An asparagine on a helix of the target, a bacterial outer membrane lipoprotein-sorting protein, sits where the framework and loops of the starting 115-residue nanobody converge. All complexes described here are predicted, and each effect on binding is judged from their computed interface scores rather than measured.

Target sequence: MELNEIMNELKSLGTERTKKIYISNGAKEPVFGVTISAMKPIFKKIKYNQPLAEQLYATGNYDAMYLAGMIAKKN

Starting nanobody: QVQLVESGGGLVQAGGSLRLSCAASGFTDPPIITAWYRQAPGKEREWVAAIDELTGSTKYADSVKGRFTISRDNAKNTVYLQMNSLKPEDTAVYYCYVFASDEYWGQGTQVTVSA

Folding the sequences together gives this model.
């Protein structure tokens, strides 16, 4: 998956309920509001990919940065 | 089954200290956010402090900055709230809160600060 595809999927998976939870607990915009459960299928598709993790982190989006942390880890 | 168990509440004189503990168990997804909230009688529940499990970053309400510290002991799966320089206005029930795939609340622990 390319960066744009991932960002679009994260946006579609976000909910206002989860976004409000994150912001209420100190997260800063931009936030889509994606749960770990919703991210798991994306992680299974892209697995570990350090260059993509760096791109996701650089977006500054809270959910993208969390996904970056998941895909940066090695077995 | 998810469980959050608070402890460490009690009665203390103004200027005193207490440390609250929240022991978490039964999570299938790792927590994203662990936080402390409090509710005084007749008031809305208010956010106090949070730790972001992704970054380890800590955040505090303005009313407690410099006095309260949130921390985590990963080995014990326990989050603490160290409360120093307590004031009567800190009197409330303090609740542990965790967000993973859903919100979870502890039962609360009473903190009473006397003048």
């Amino acid at each position: 998956m390319e960066l744009n595809e991932i960002m679009n999927e994260l946006k579609s998976l976000g909910t206002e309920r989860t976004k409000k939870i994150y912001i209420s607990n100190g997260a800063k915009e931009p936030v889509f509001g994606v749960t770990i459960s919703a991210m798991k299928p994306i992680f299974k598709k892209i697995k570990y990919n350090q260059p993509l993790a760096e791109q996701l982190y650089a977006t500054g989006n809270y959910d993208a940065m969390y996904l970056a942390g998941m895909i940066a880890k090695k077995n | 089954q998810v469980q959050l168990v608070e402890s460490g509440g009690g009665l203390v004189q103004a200027g005193g200290s207490l440390r609250l503990s929240c022991a978490a168990s039964g999570f299938t997804d790792p927590p994203i956010i662990t936080a402390w909230y409090r509710q005084a009688p007749g008031k809305e529940r208010e956010w106090v402090a949070a730790i972001d499990e992704l970054t380890g970053s800590t955040k505090y309400a303005d009313s407690v900055k410099g006095r309260f510290t949130i921390s985590r002991d990963n080995a014990k799966n326990t989050v603490y709230l160290q409360m120093n320089s307590l004031k009567p206005e800190d009197t409330a029930v303090y609740y542990c809160y965790v967000f993973a795939s859903d919100e979870y609340w502890g039962q609360g622990t009473q903190v009473t600060v006397s003048a």

Numbering is sequential along each chain and follows no antibody scheme. The asparagine, target Asn25, hydrogen-bonds to nanobody framework residues Tyr37 and Trp47 and lies against Ile33 and Ala50. In CDR3, Phe99 rests on target Thr18, Ile21 and Tyr22, Ser101 hydrogen-bonds to target Ser37, and Asp102 and Glu103 pair with target Arg17. CDR1 reaches target Ile36 and Lys40, while CDR2 meets target Gly26, Tyr62 and Tyr66. Every substitution is made in the nanobody and compared with the working design, the best so far.

Round 1 tests Phe99→Gln/Ser101→Asn, which is inferior by the score. No reliable binding pose emerges. Losing the aromatic ring over target Thr18, Ile21 and Tyr22 may be responsible, but the hydrogen-bond partner of target Ser37 changes at the same time.

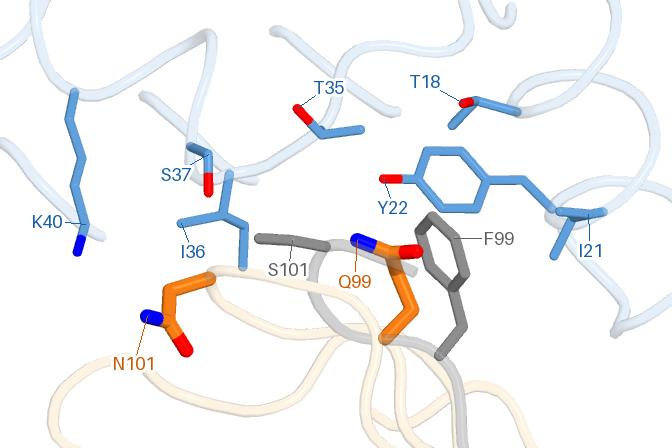
Phe99→Gln/Ser101→Asn near target Thr18, Ile21, Tyr22 and Ser37, with old side chains gray, new ones orange and target residues blue. Only one of the repeated predictions is pictured each time, with dashes for its possible hydrogen bonds; only those that persist from model to model count as bonds in the text.

In round 2, Ser101→Asp is predicted to improve binding. Aspartate keeps the hydrogen bond to target Ser37 and also packs against that residue. Its short carboxylate side chain plausibly suits the start of this helix, where hydrogen-bond donors are available. Asp101 enters the working design.

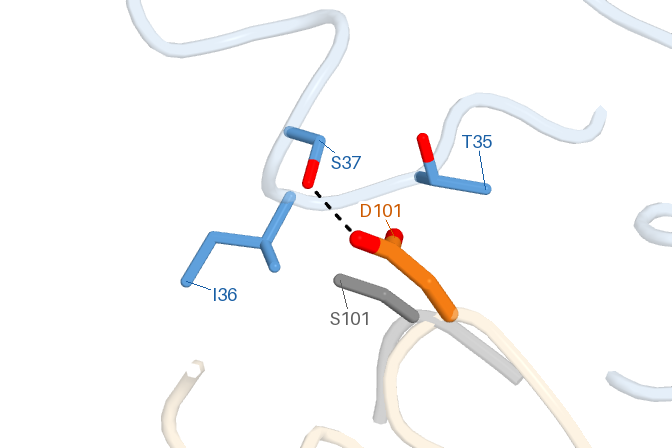
Ser101→Asp beside target Thr35, Ile36 and Ser37.

Phe99→Tyr, in round 3, is predicted to impair binding. The packing on target Thr18, Ile21 and Tyr22 gives way to an uncertain pose. Only a hydroxyl has been added, which suggests that this patch accommodates a polar group poorly at the ring's tip.

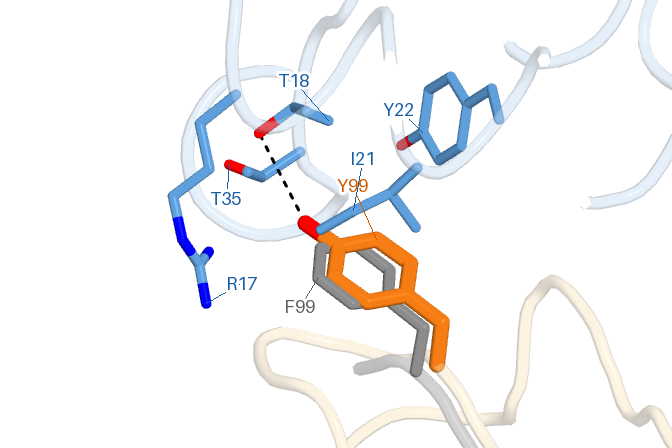
Phe99→Tyr near target Thr18, Ile21 and Tyr22.

Round 4 introduces Pro30→Asn and leaves the score essentially unchanged. Either residue only grazes target Ile36 from CDR1. Elsewhere, nanobody Tyr97 settles against target Asn25 and nanobody Lys59 moves away from target Lys28, with no net benefit. Pro30 stays.

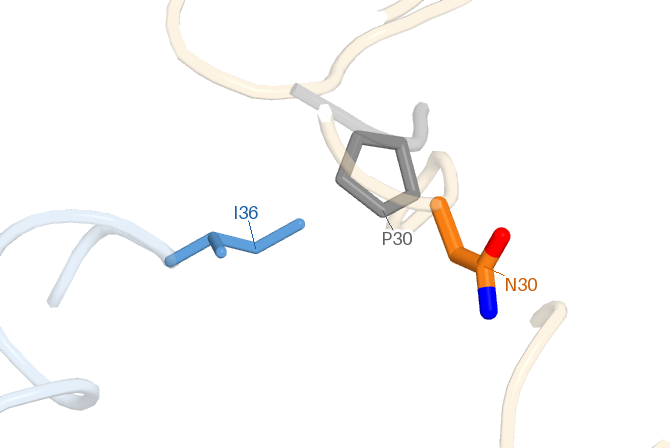
Pro30→Asn beside target Ile36.

With Lys59→Gly in round 5, predicted binding is about the same. This CDR2 lysine lies on target Gly26, near the like-charged Lys28, whereas glycine makes no lasting contact. Lost packing and relieved repulsion may cancel, and the substitution is not adopted.

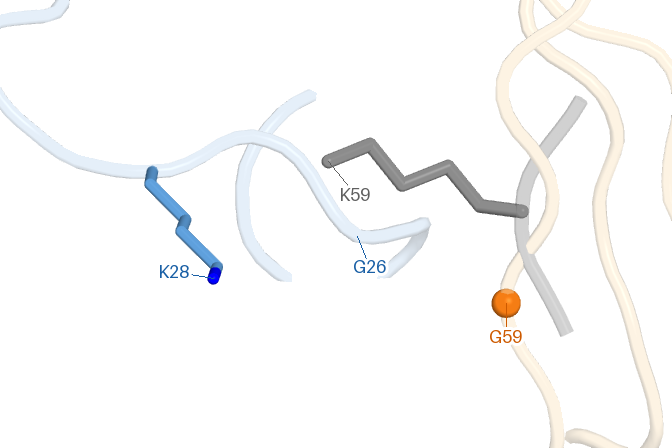
Lys59→Gly near target Gly26 and Lys28.

Asp52→Pro, in round 6, is likewise neutral by the score. Aspartate hydrogen-bonds to target Tyr62 and packs against Tyr66, while proline merely brushes Tyr62. The hydrogen bond appears dispensable in this design, although Asp52 is retained.

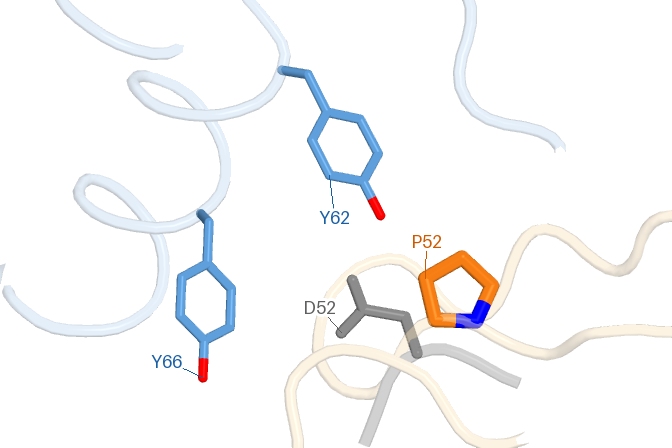
Asp52→Pro beside target Tyr62 and Tyr66.

Round 7 combines Lys59→Leu/Phe99→Gln and is far inferior by the score. The model cannot place the nanobody with confidence. As in round 1, a flexible amide replaces the ring on target Thr18, Ile21 and Tyr22. That shared change makes Gln99 the likelier cause, but neither round isolates it.

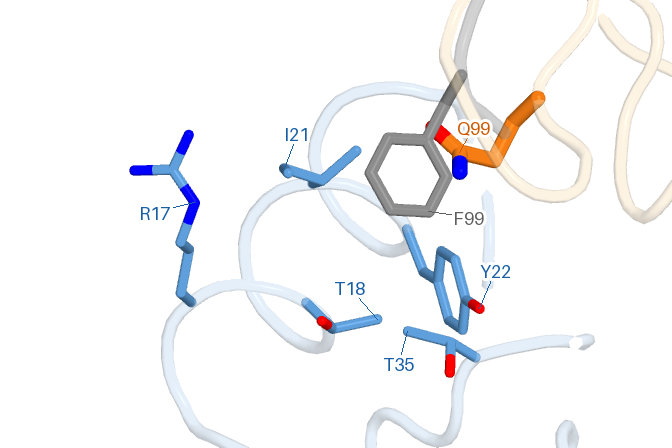
Phe99→Gln near target Thr18, Ile21 and Tyr22.

For Pro30→Glu/Lys59→Pro in round 8, the prediction is improved binding. Glu30 only skims target Ile36, as proline did. Pro59 lightly touches target Asn25 and Gly26 and removes the positive charge near Lys28. Since glycine removed that charge without benefit, relief of repulsion is probably not the whole explanation, and the gain cannot be assigned to either substitution. Both are carried forward.

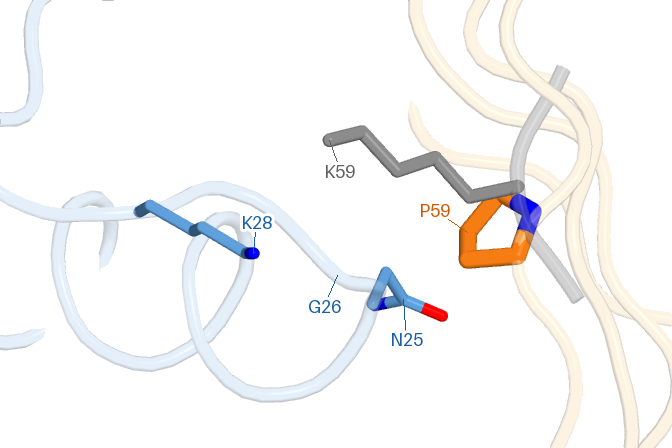
Lys59→Pro near target Asn25, Gly26 and Lys28.

Round 9 tests Leu54→Phe, with no appreciable change in score. Leucine lies against target Tyr66, and the larger ring extends to Tyr62 and Met65 as well. The wider nonpolar contact brings no predicted advantage, so CDR2 keeps Leu54.

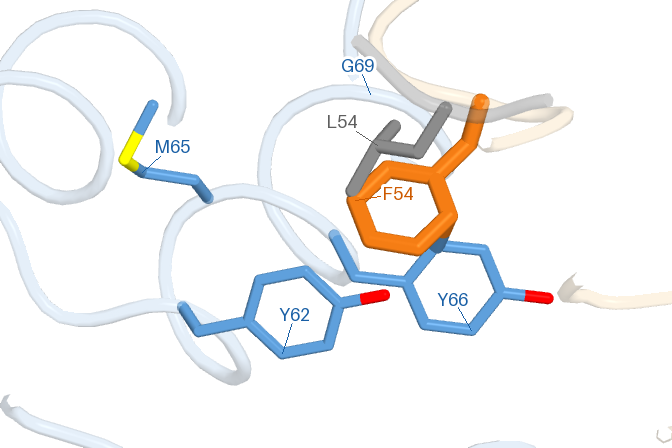
Leu54→Phe against target Tyr62, Met65 and Tyr66.

Asp101→Pro is predicted to impair binding in round 10. In the working design, aspartate hydrogen-bonds to the backbone of target Ile36 and Ser37 and to the Ser37 side chain. Proline has no polar side-chain group to do this and only grazes target Arg17 and Thr35. The salt bridges from nanobody Asp29 to target Lys40 and from Asp102 to target Arg17 also disappear, suggesting that Asp101 helps position both loops.

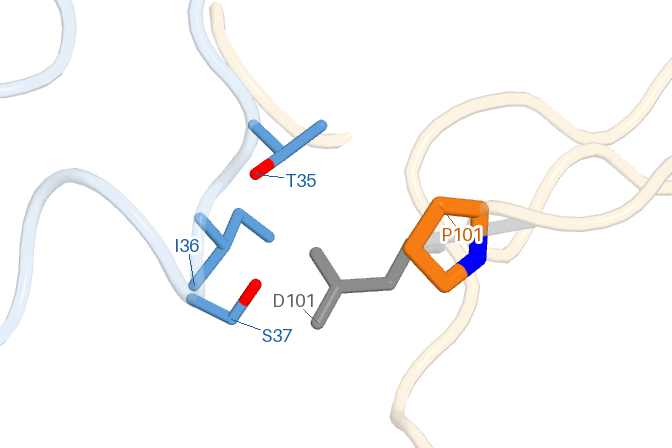
Asp101→Pro beside target Thr35, Ile36 and Ser37.

In round 11, Glu30→Pro/Pro59→Leu is inferior by the score. Leu59 packs more fully on target Gly26 than proline does, and the restored Pro30 lightly touches target Ile36 and Tyr66. These contacts do not explain the decline, though it is consistent with some value in the pair from round 8.

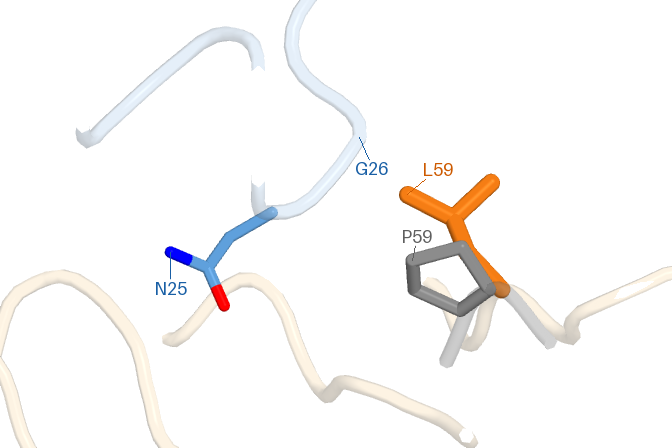
Pro59→Leu near target Asn25 and Gly26.

Round 12 introduces Phe99→Trp, which is predicted to improve binding greatly. Tryptophan meets the same target residues, Thr18, Ile21 and Tyr22, and its broader ring presumably covers them more completely. The surrounding interface also shifts. Nanobody Glu30 takes over the salt bridge to target Lys40 from Asp29, Leu54 reaches target Tyr22, and Trp47 reaches target Gly26, while Ile32 leaves target Tyr22 and Ile36. Trp99 joins the working design.

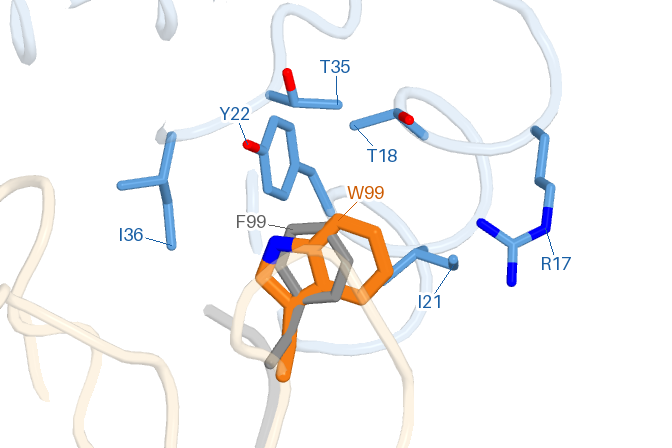
Phe99→Trp against target Thr18, Ile21 and Tyr22.

Asp52→Thr/Leu54→Phe, in round 13, is inferior by the score. Threonine still touches target Tyr62 but loses the hydrogen bond. Leu54 now nestles among target Tyr22, Ile36, Tyr62 and Tyr66, whereas phenylalanine contacts Tyr66 and Gly69. The bond from nanobody Tyr97 to target Asn25 is lost, and the Lys40 salt bridge reverts to Asp29. The ring tolerated in round 9 may fit less well alongside Trp99, but its effect cannot be separated from that of Thr52.

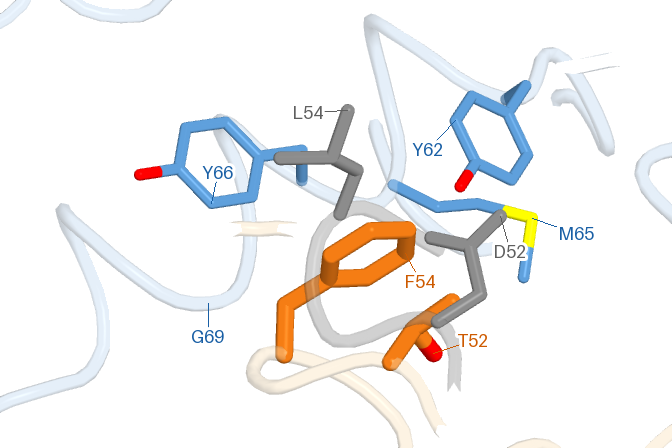
Asp52→Thr/Leu54→Phe near target Tyr62, Tyr66 and Gly69, with the old binder laid onto the new pose.

Round 14 tests Asp101→Leu and predicts severely impaired binding. No dependable pose is found. Leucine resembles aspartate in shape but cannot accept hydrogen bonds from target Ile36 and Ser37, so polarity appears to matter more here than filling space.

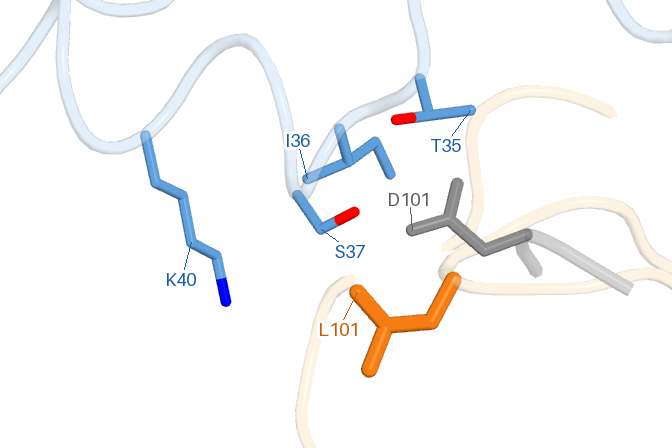
Asp101→Leu near target Thr35, Ile36 and Ser37.

With Pro31→Met/Asp52→Ala in round 15, the design is far inferior by the score, and its placement becomes uncertain. Pro31 has only glancing contact with target Ile36 and Tyr66 but may hold CDR1 in shape. Alanine forfeits the hydrogen bond to target Tyr62, a loss tolerated in the earlier design of round 6. Either change could contribute.

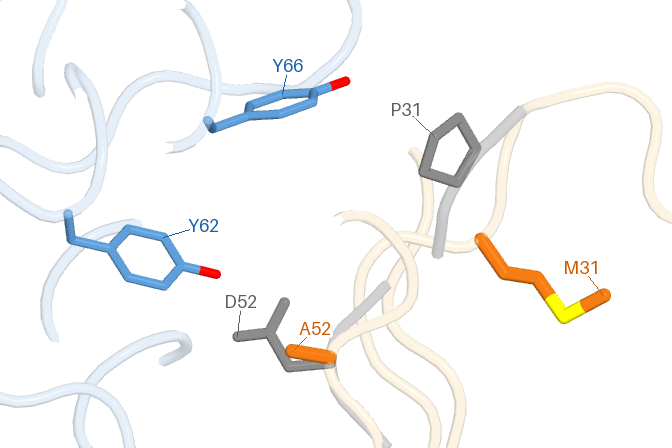
Pro31→Met/Asp52→Ala near target Tyr62 and Tyr66, with the variant laid onto the earlier design's pose.

In round 16, Trp99→Tyr is predicted to impair binding sharply. Tyrosine stays on target Ile21 and Tyr22 but no longer covers Thr18. Nanobody Leu54 withdraws from target Tyr22, and Asp29 again replaces Glu30 at target Lys40. Together with round 3, this suggests that the patch prefers a broad ring without a hydroxyl.

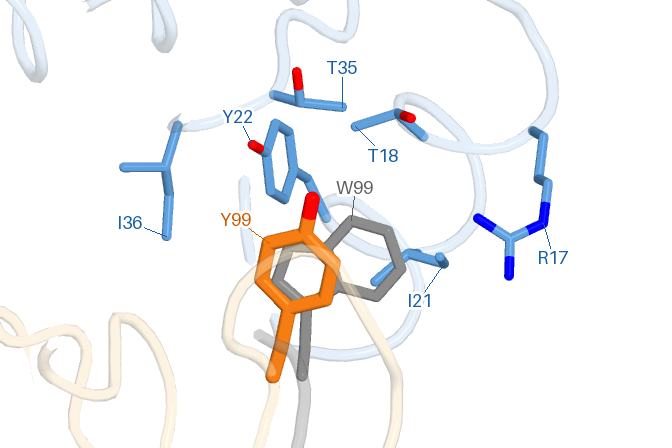
Trp99→Tyr against target Thr18, Ile21 and Tyr22.

Asp101→Tyr, in round 17, is far inferior by the score. The bonds to target Ile36 and Ser37 give way to a pose too uncertain to interpret. Tyrosine can form hydrogen bonds, but its hydroxyl sits beyond a bulky ring and probably cannot occupy the carboxylate's place.

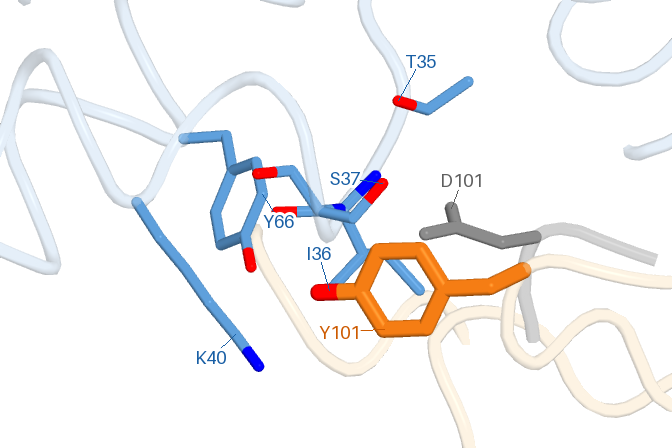
Asp101→Tyr near target Ile36, Ser37 and Lys40, with the variant laid onto the earlier design's pose.

Round 18 pairs Pro59→Leu/Asp101→Leu, and predicted binding is heavily impaired. Neither the contact with target Gly26 nor the bonds to Ile36 and Ser37 can be followed, because the pose is unreliable. Leu101 alone produces a similar result in round 14, so little can be inferred about Leu59.

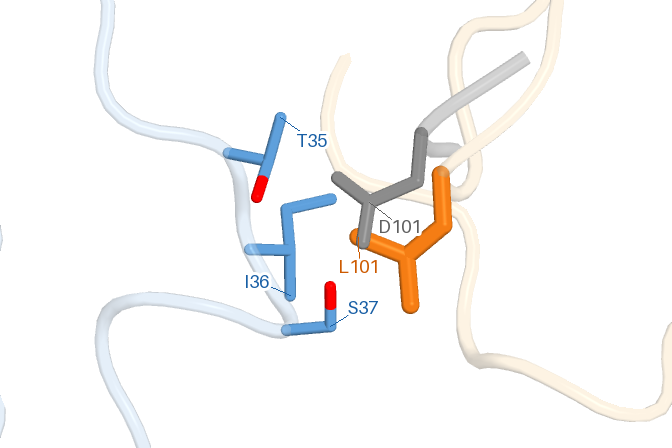
Asp101→Leu near target Thr35, Ile36 and Ser37, with the variant laid onto the earlier design's pose.

The best design overall comes from round 12 and carries Pro30→Glu/Lys59→Pro/Phe99→Trp/Ser101→Asp. It is far superior to the starting nanobody by the score, and its interface is predicted with confidence.

Final nanobody: QVQLVESGGGLVQAGGSLRLSCAASGFTDEPIITAWYRQAPGKEREWVAAIDELTGSTPYADSVKGRFTISRDNAKNTVYLQMNSLKPEDTAVYYCYVWADDEYWGQGTQVTVSA

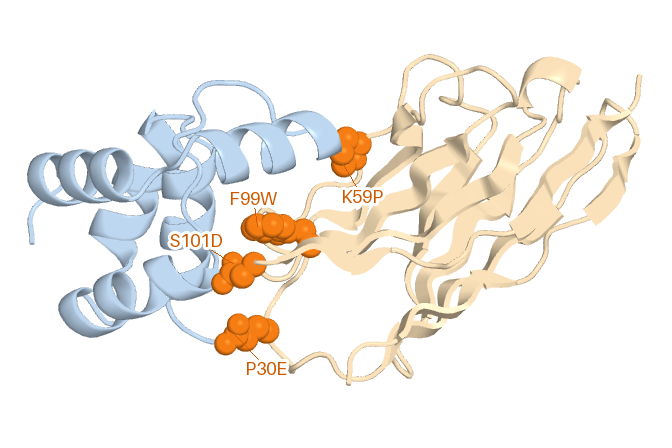
The whole final complex, with the target pale blue, the binder pale orange and side chains that differ from the start shown as orange spheres.

Against this target, the predictions chiefly favor two features of CDR3. One is a broad aromatic ring at position 99 over target Thr18, Ile21 and Tyr22, where tryptophan surpasses phenylalanine and tyrosine falls below both. The other is a short hydrogen-bond acceptor at position 101, preferably aspartate, facing target Ser37 and the Ile36 backbone.

Around these, the predictions favor Glu30 with Pro59, supported as a pair, with the glutamate meeting target Lys40 once Trp99 is present. They also favor keeping Pro31, Asp52 and Leu54 near target Tyr62 and Tyr66, although the evidence comes from combined substitutions. Nanobody Tyr37, Trp47 and Tyr97 surround target Asn25, and Asp102 pairs with target Arg17, but these positions remain untested. The choices predicted to be worth avoiding are tyrosine and probably glutamine at 99, and proline, leucine or tyrosine at 101.